# Shaping an antibody interface against a Holdemanella CPCC domain protein

The starting design is an antibody Fv that meets its target with both chains. The target is a cysteine-rich CPCC domain-containing protein from Holdemanella, possibly just one domain of it. All structures and binding effects described here are computed, and none is measured.

Target sequence: MCPVCGKYRFTGCGSFDICKFCGWEDDDLMEDNPDYSGGANDLSLNDFRKEYQKKIQENPNYKWIIEVDKKRK

Starting design: VH: QVQLVQSGAEVKKPGASVKVSCKASGYTFTHYAINWVRQAPGQGLEWMGLINPYSGFTNYAQKLQGRVTMTTDTSTSTAYMELRSLRSDDTAVYYCARENKGGAFDYWGQGTLVTVSS VL: DIQMTQSPSSLSASVGDRVTITCKASQNIDDYLGWYQQKPGKAPKRLIYSASKLDSGVPSRFSGSGSGTEFTLTISNLQPEDFATYYCQQYIVKPYTFGQGTKLEIK

Numbering is sequential along each chain. Antibody residues are marked heavy or light, and the others belong to the target.

Heavy CDR-H2 lies along the target's Thr11–Phe16 stretch and against the helical residues Asp28, Leu29 and Asp32, while CDR-H3 reaches toward Glu25 and the Gly39–Asp42 segment. Light CDR-L1 meets Ile18, Trp64 and the target's C-terminal end, and light Lys94 in CDR-L3 forms a salt bridge with Asp17. Each mutant is compared with the baseline, the best design so far.

## The heavy-chain loops

Heavy Ser55→Phe + heavy Lys101→Tyr ranks lower than the starting design. Ser55 hydrogen-bonds to Asp28 and the Cys13 backbone, while Lys101 rests on Gly39 and Ala40 and pairs with Asp42. With aromatic rings in both places, the model finds no reliable pose, and either mutation could be responsible.

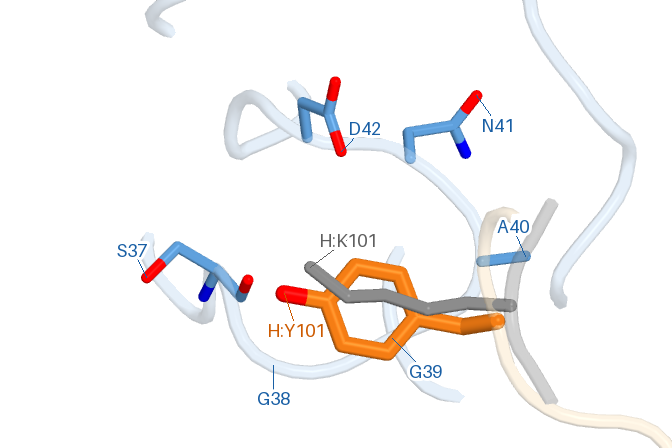
Heavy Lys101→Tyr, overlaid on the baseline pose beside target Ser37–Asp42, with the old side chain gray, the new one orange and target residues blue. Each close-up shows one of several predicted models, with close polar atoms joined by dashes; the discussion ignores those that don't recur across predictions.

Heavy Tyr54→Ala reduces predicted binding. The tyrosine covers Asp28, Leu29 and Asp32 and hydrogen-bonds to Asp32. A methyl group offers little reach and no polar tip, which may be why the mutant's placement becomes uncertain.

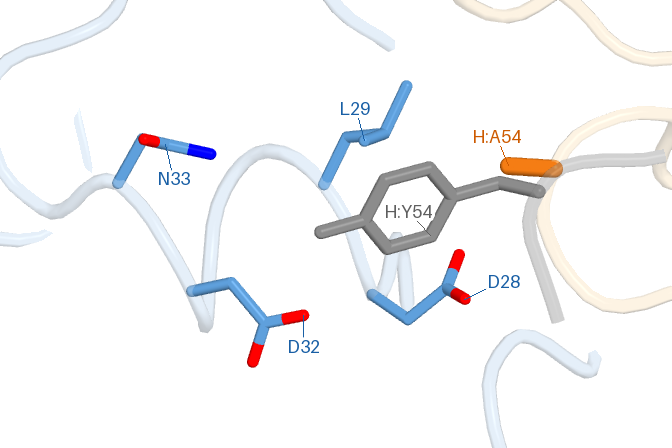
Heavy Tyr54→Ala beside target Asp28, Leu29, Asp32 and Asn33.

With heavy Gly102→Asp, the antibody is less likely to bind, by the model. Gly102 only grazes Glu25 and Ala40, and the mutant has no dependable pose. Aspartate could be repelled by Glu25, or the loop may need glycine's flexibility.

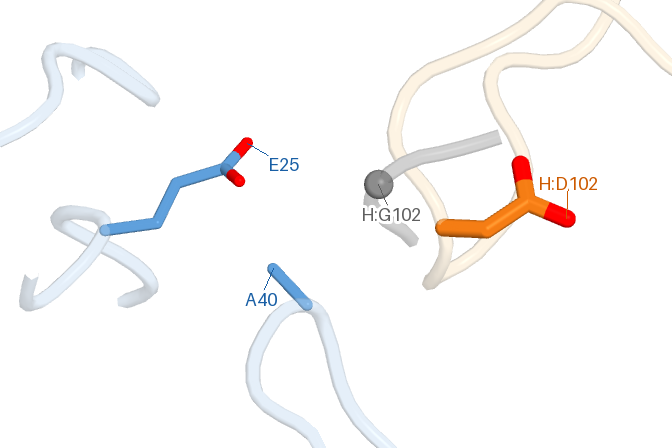
Heavy Gly102→Asp, overlaid on the baseline pose near target Glu25 and Ala40.

The modelled interface deteriorates with heavy Asn52→Leu. Asn52 lies against Phe16 and hydrogen-bonds to Asp28 and the Gly14 backbone. Leucine is similar in size but cannot form these bonds, a plausible reason why no convincing pose emerges.

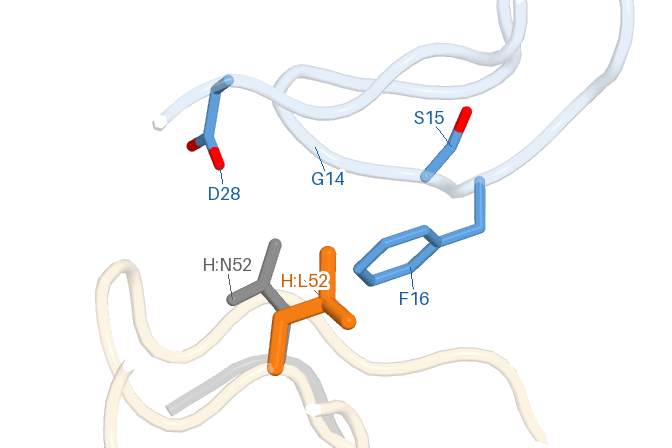
Heavy Asn52→Leu, overlaid on the baseline pose among target Gly14, Ser15, Phe16 and Asp28.

## The Trp64 surface and the acidic patches

Light Asp30→Ser + light Tyr32→Ile leaves predicted binding essentially unchanged. Position 30 gives up Val68 and a salt bridge to Arg72 and touches Ile65 instead, while isoleucine takes over the tyrosine's contact with Ile18 and Trp64. Neither the bridge nor the ring appears essential, and the baseline stays.

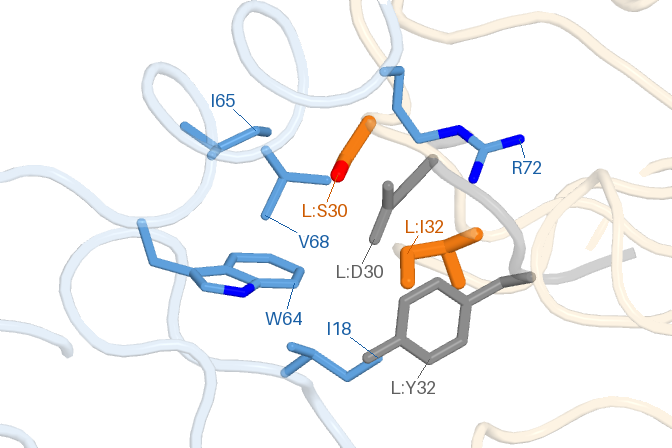
Light Asp30→Ser + light Tyr32→Ile with target Ile18, Trp64, Ile65, Val68 and Arg72.

Heavy Lys101→Glu ranks lower. The charge reversal replaces Asp42's salt-bridge partner with another acid, and the model can no longer place the antibody with confidence. Repulsion is a likely contributor, although the earlier tyrosine mutant also lacked this bridge.

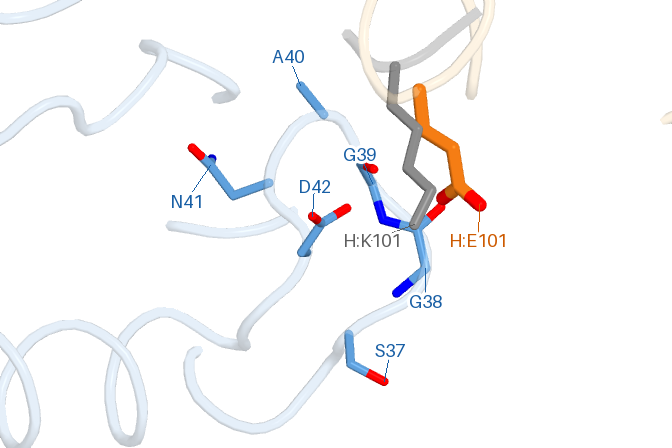
Heavy Lys101→Glu, overlaid on the baseline pose beside target Ser37–Asp42.

Predicted binding is reduced by heavy Tyr54→Ile. As with alanine, no trustworthy pose remains. Isoleucine might suit Leu29, but it offers nothing polar to Asp28 or Asp32, so hydrophobic bulk alone seems insufficient.

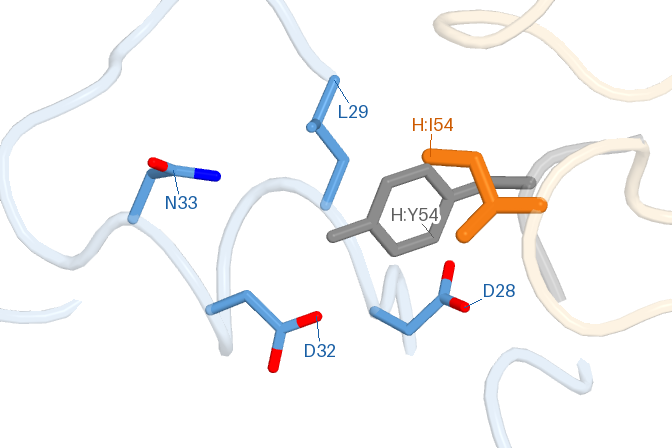
Heavy Tyr54→Ile beside target Asp28, Leu29, Asp32 and Asn33.

Heavy Tyr54→Arg improves the modelled interface and becomes the baseline. Arginine still lies across Asp28, Leu29 and Asp32, but now forms salt bridges with both aspartates and hydrogen-bonds to the Asp28 backbone. Its long stem and positive tip apparently match this partly greasy, partly acidic surface. Nearby, heavy Ser55 loses its bond to Asp28 and settles against Cys13.

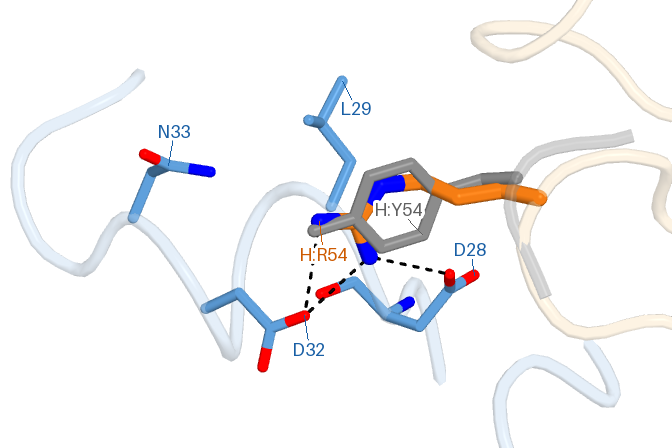
Heavy Tyr54→Arg beside target Asp28, Leu29, Asp32 and Asn33.

Light Asp30→Arg + light Tyr32→Lys is more likely to bind, by the model, and both mutations are carried forward. In the baseline, Asp30 now only rests on Val68. Arginine instead lies against Trp64 and Ile65 and hydrogen-bonds to the backbone of Trp64 and Glu67, while light Asn28 gains a bond to the Ile65 backbone. Lys32 keeps the contact with Ile18 and Trp64, presumably through its hydrocarbon stem. This mutant alone cannot divide the credit.

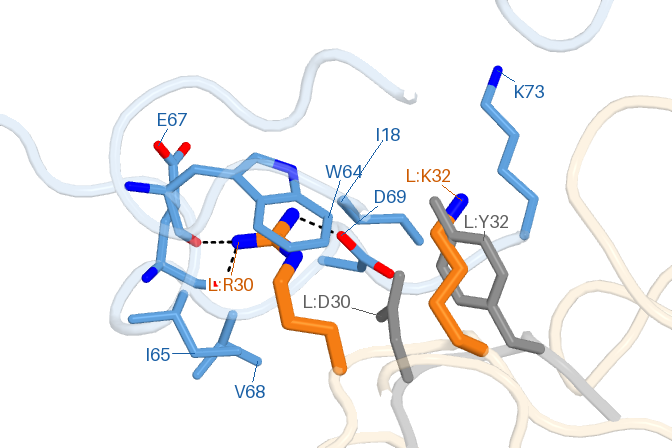
Light Asp30→Arg + light Tyr32→Lys with target Ile18, Trp64, Ile65, Glu67, Val68, Asp69 and Lys73.

## CDR-L2 and the region around Phe16

Predicted binding is about the same with light Ser52→Ala. Neither side chain makes lasting contact with the target, so the hydroxyl probably contributes little. The baseline keeps serine.

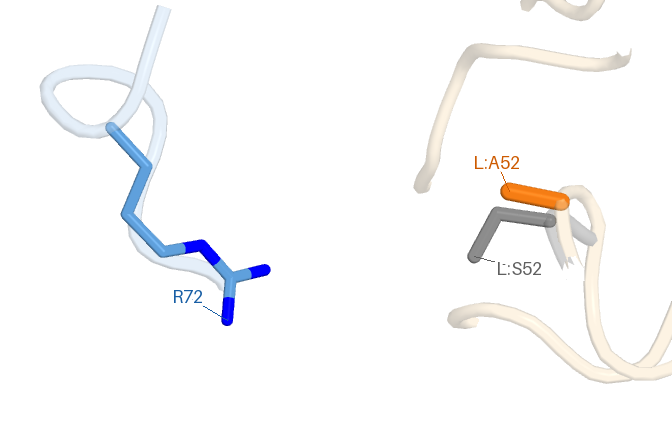
Light Ser52→Ala with target Arg72.

Heavy Glu99→Tyr ranks higher and joins the baseline. The glutamate in CDR-H3 sits close to Glu25, placing like charges together. Tyrosine removes that pairing, hydrogen-bonds to Glu25 and presses against both Glu25 and Phe16. Relief of repulsion and the new contacts may both help.

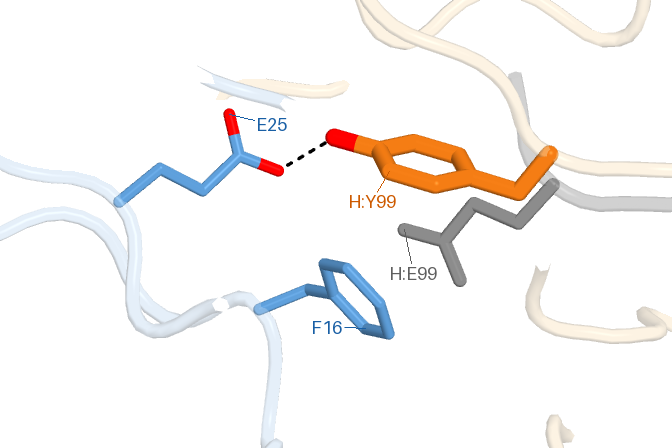
Heavy Glu99→Tyr with target Phe16 and Glu25.

With heavy Leu50→Glu + light Ile92→Tyr, the modelled interface deteriorates sharply. Position 50 only brushes Ser15 either way, and Tyr92 adds Ile18 to the existing Trp64 contact. However, light Lys94 loses its hydrogen bond to the Phe16 backbone. These modest shifts do not fully explain the drop or show which mutation causes it.

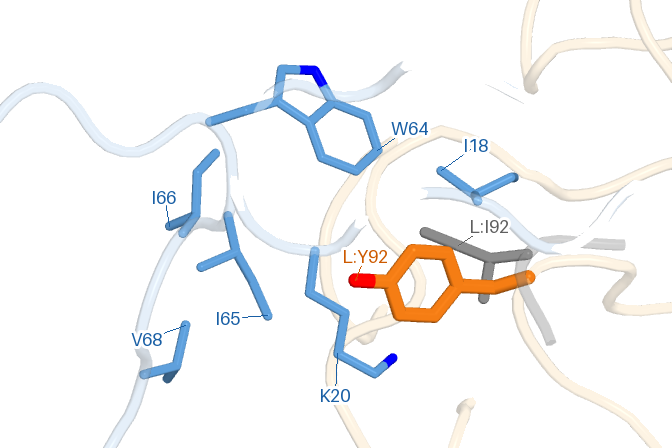
Light Ile92→Tyr with target Ile18, Lys20, Trp64, Ile65, Ile66 and Val68.

Heavy Ala33→Thr + heavy Ser55→Leu reduces predicted binding. Threonine keeps alanine's contact with Phe16, while leucine touches Cys13 and Asp28 but lacks serine's bond to the Cys13 backbone. Heavy Asn52 also loses contact with Phe16, and heavy Arg54 loses its backbone bond to Asp28. Extra bulk at either site may displace these neighbors.

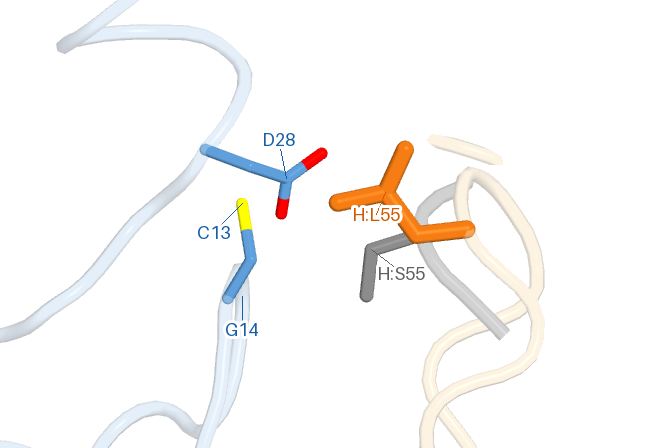
Heavy Ser55→Leu beside target Cys13, Gly14 and Asp28.

## CDR-H2 and CDR-L1

Heavy Arg54→Ser ranks far lower. Serine hydrogen-bonds to Asp28 and touches Leu29, but it forms no salt bridges and no longer reaches Asp32. Polarity without length or charge seems a poor substitute.

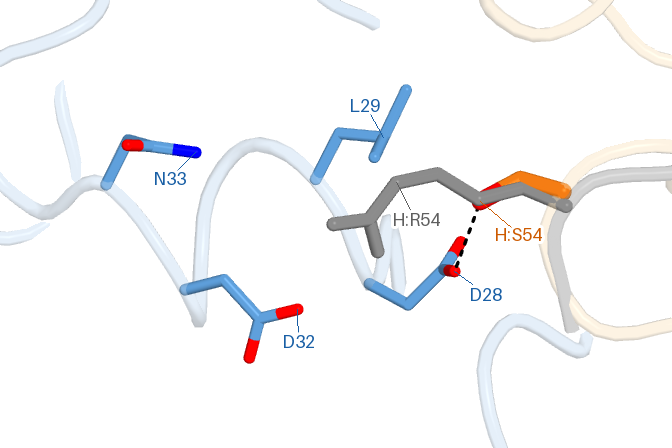
Heavy Arg54→Ser beside target Asp28, Leu29, Asp32 and Asn33.

The reversion light Arg30→Asp is less likely to bind, by the model. Aspartate touches Trp64 and Val68 but loses the Trp64 backbone bond. New links from light Asn28 to Asp69 and light Lys53 to Asp42 do not compensate. Because light Lys32 stays in place, this comparison shows that Arg30 itself contributes.

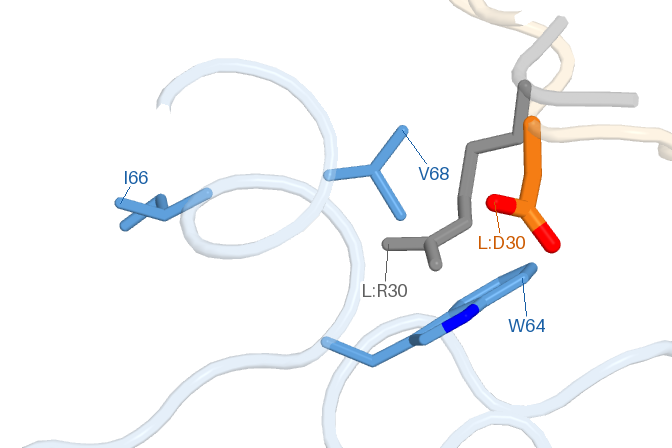
Light Arg30→Asp near target Trp64, Ile66 and Val68.

Light Arg30→Ser + light Tyr96→Phe also ranks lower. Serine still touches Trp64 without bonding to its backbone, and position 96 loses its faint contact with Phe16. The result fits a role for arginine's reach, though the missing tyrosine hydroxyl may matter too.

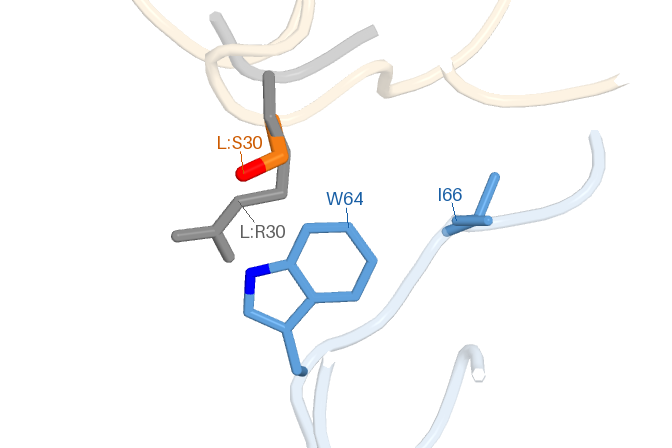
Light Arg30→Ser near target Trp64 and Ile66.

Predicted binding is greatly reduced by heavy Arg54→Lys + heavy Phe57→Asp. Lysine keeps the salt bridge to Asp32 but loses both the bridge and the backbone bond to Asp28. Phe57 covers Thr11, Gly12, Gly14 and Ser15, whereas aspartate touches only Gly12 and Cys13. Glycine-rich loops offer exposed backbone for a flat ring to rest on, so either mutation could be costly.

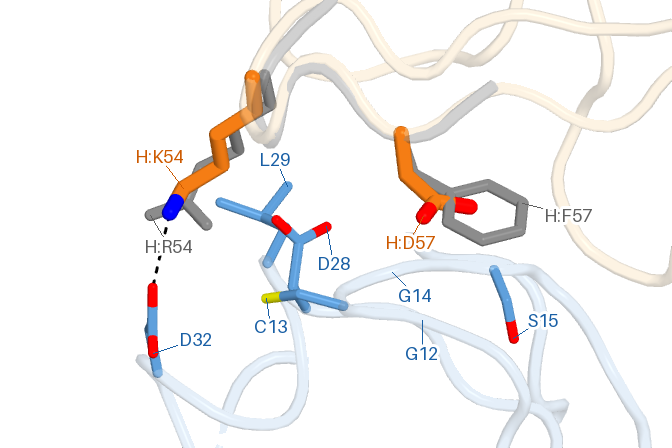
Heavy Arg54→Lys + heavy Phe57→Asp with target Gly12–Ser15, Asp28, Leu29 and Asp32.

Heavy Leu50→Arg ranks far lower. Where leucine hardly meets Ser15, arginine bonds to its backbone, touches Phe16 and forms a salt bridge with Asp17. Meanwhile, heavy Phe57 loses Gly14, and light Lys94 loses its Phe16 backbone bond, as it did in the mutant containing heavy Glu50. A charged side chain here may disturb its neighbors more than its own contacts can repay.

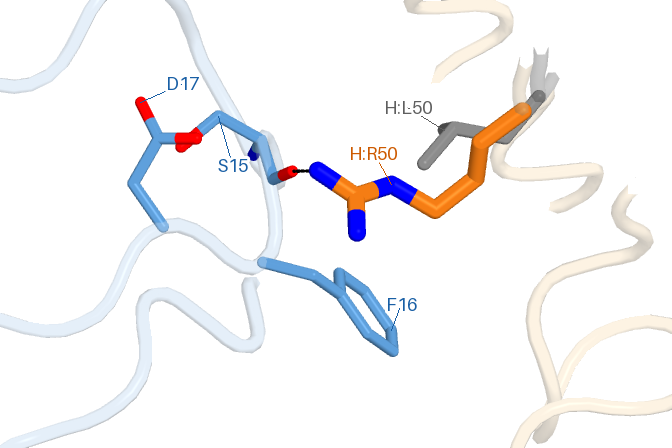
Heavy Leu50→Arg beside target Ser15, Phe16 and Asp17.

## What the target wants

The best design carries heavy Tyr54→Arg + heavy Glu99→Tyr + light Asp30→Arg + light Tyr32→Lys. It ranks far higher than the start, and its interface is predicted with confidence.

Final design: VH: QVQLVQSGAEVKKPGASVKVSCKASGYTFTHYAINWVRQAPGQGLEWMGLINPRSGFTNYAQKLQGRVTMTTDTSTSTAYMELRSLRSDDTAVYYCARYNKGGAFDYWGQGTLVTVSS VL: DIQMTQSPSSLSASVGDRVTITCKASQNIRDKLGWYQQKPGKAPKRLIYSASKLDSGVPSRFSGSGSGTEFTLTISNLQPEDFATYYCQQYIVKPYTFGQGTKLEIK

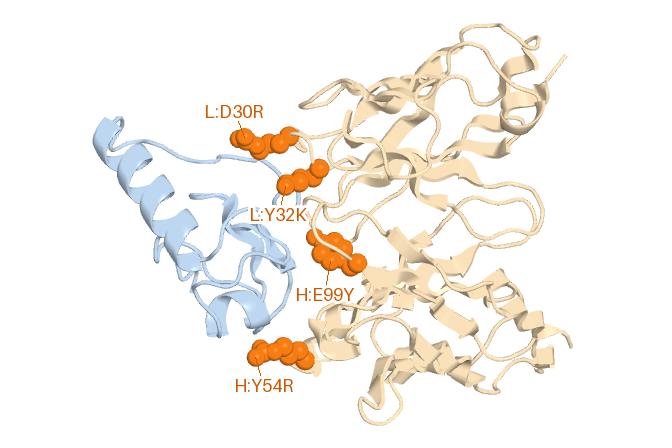
The final complex, with the target pale blue, the antibody pale orange and side chains that differ from the start shown as orange spheres.

On the heavy chain, the predictions favor a long, positive arginine at 54 spanning Asp28 and Asp32, and a tyrosine at 99 that meets Phe16 and hydrogen-bonds to Glu25. They support keeping the polar Asn52 and, although its salt bridge is absent from the final model, Lys101. Small residues at 33 and 55 and a ring at 57 look sensible, but the evidence comes only from paired mutations.

On the light chain, they favor arginine at 30, reaching the Trp64 backbone. Position 32 covers Ile18 and Trp64 with tyrosine, isoleucine or lysine. Lys94, never mutated, holds Asp17 and the backbone of Ser15 and Phe16.

The predictions argue against acids at heavy 99, 101 and 102, short or purely hydrophobic residues at heavy 54, and replacing heavy Leu50 with a charged residue. They favor new contacts that leave the existing hydrogen bonds around Cys13–Phe16 intact.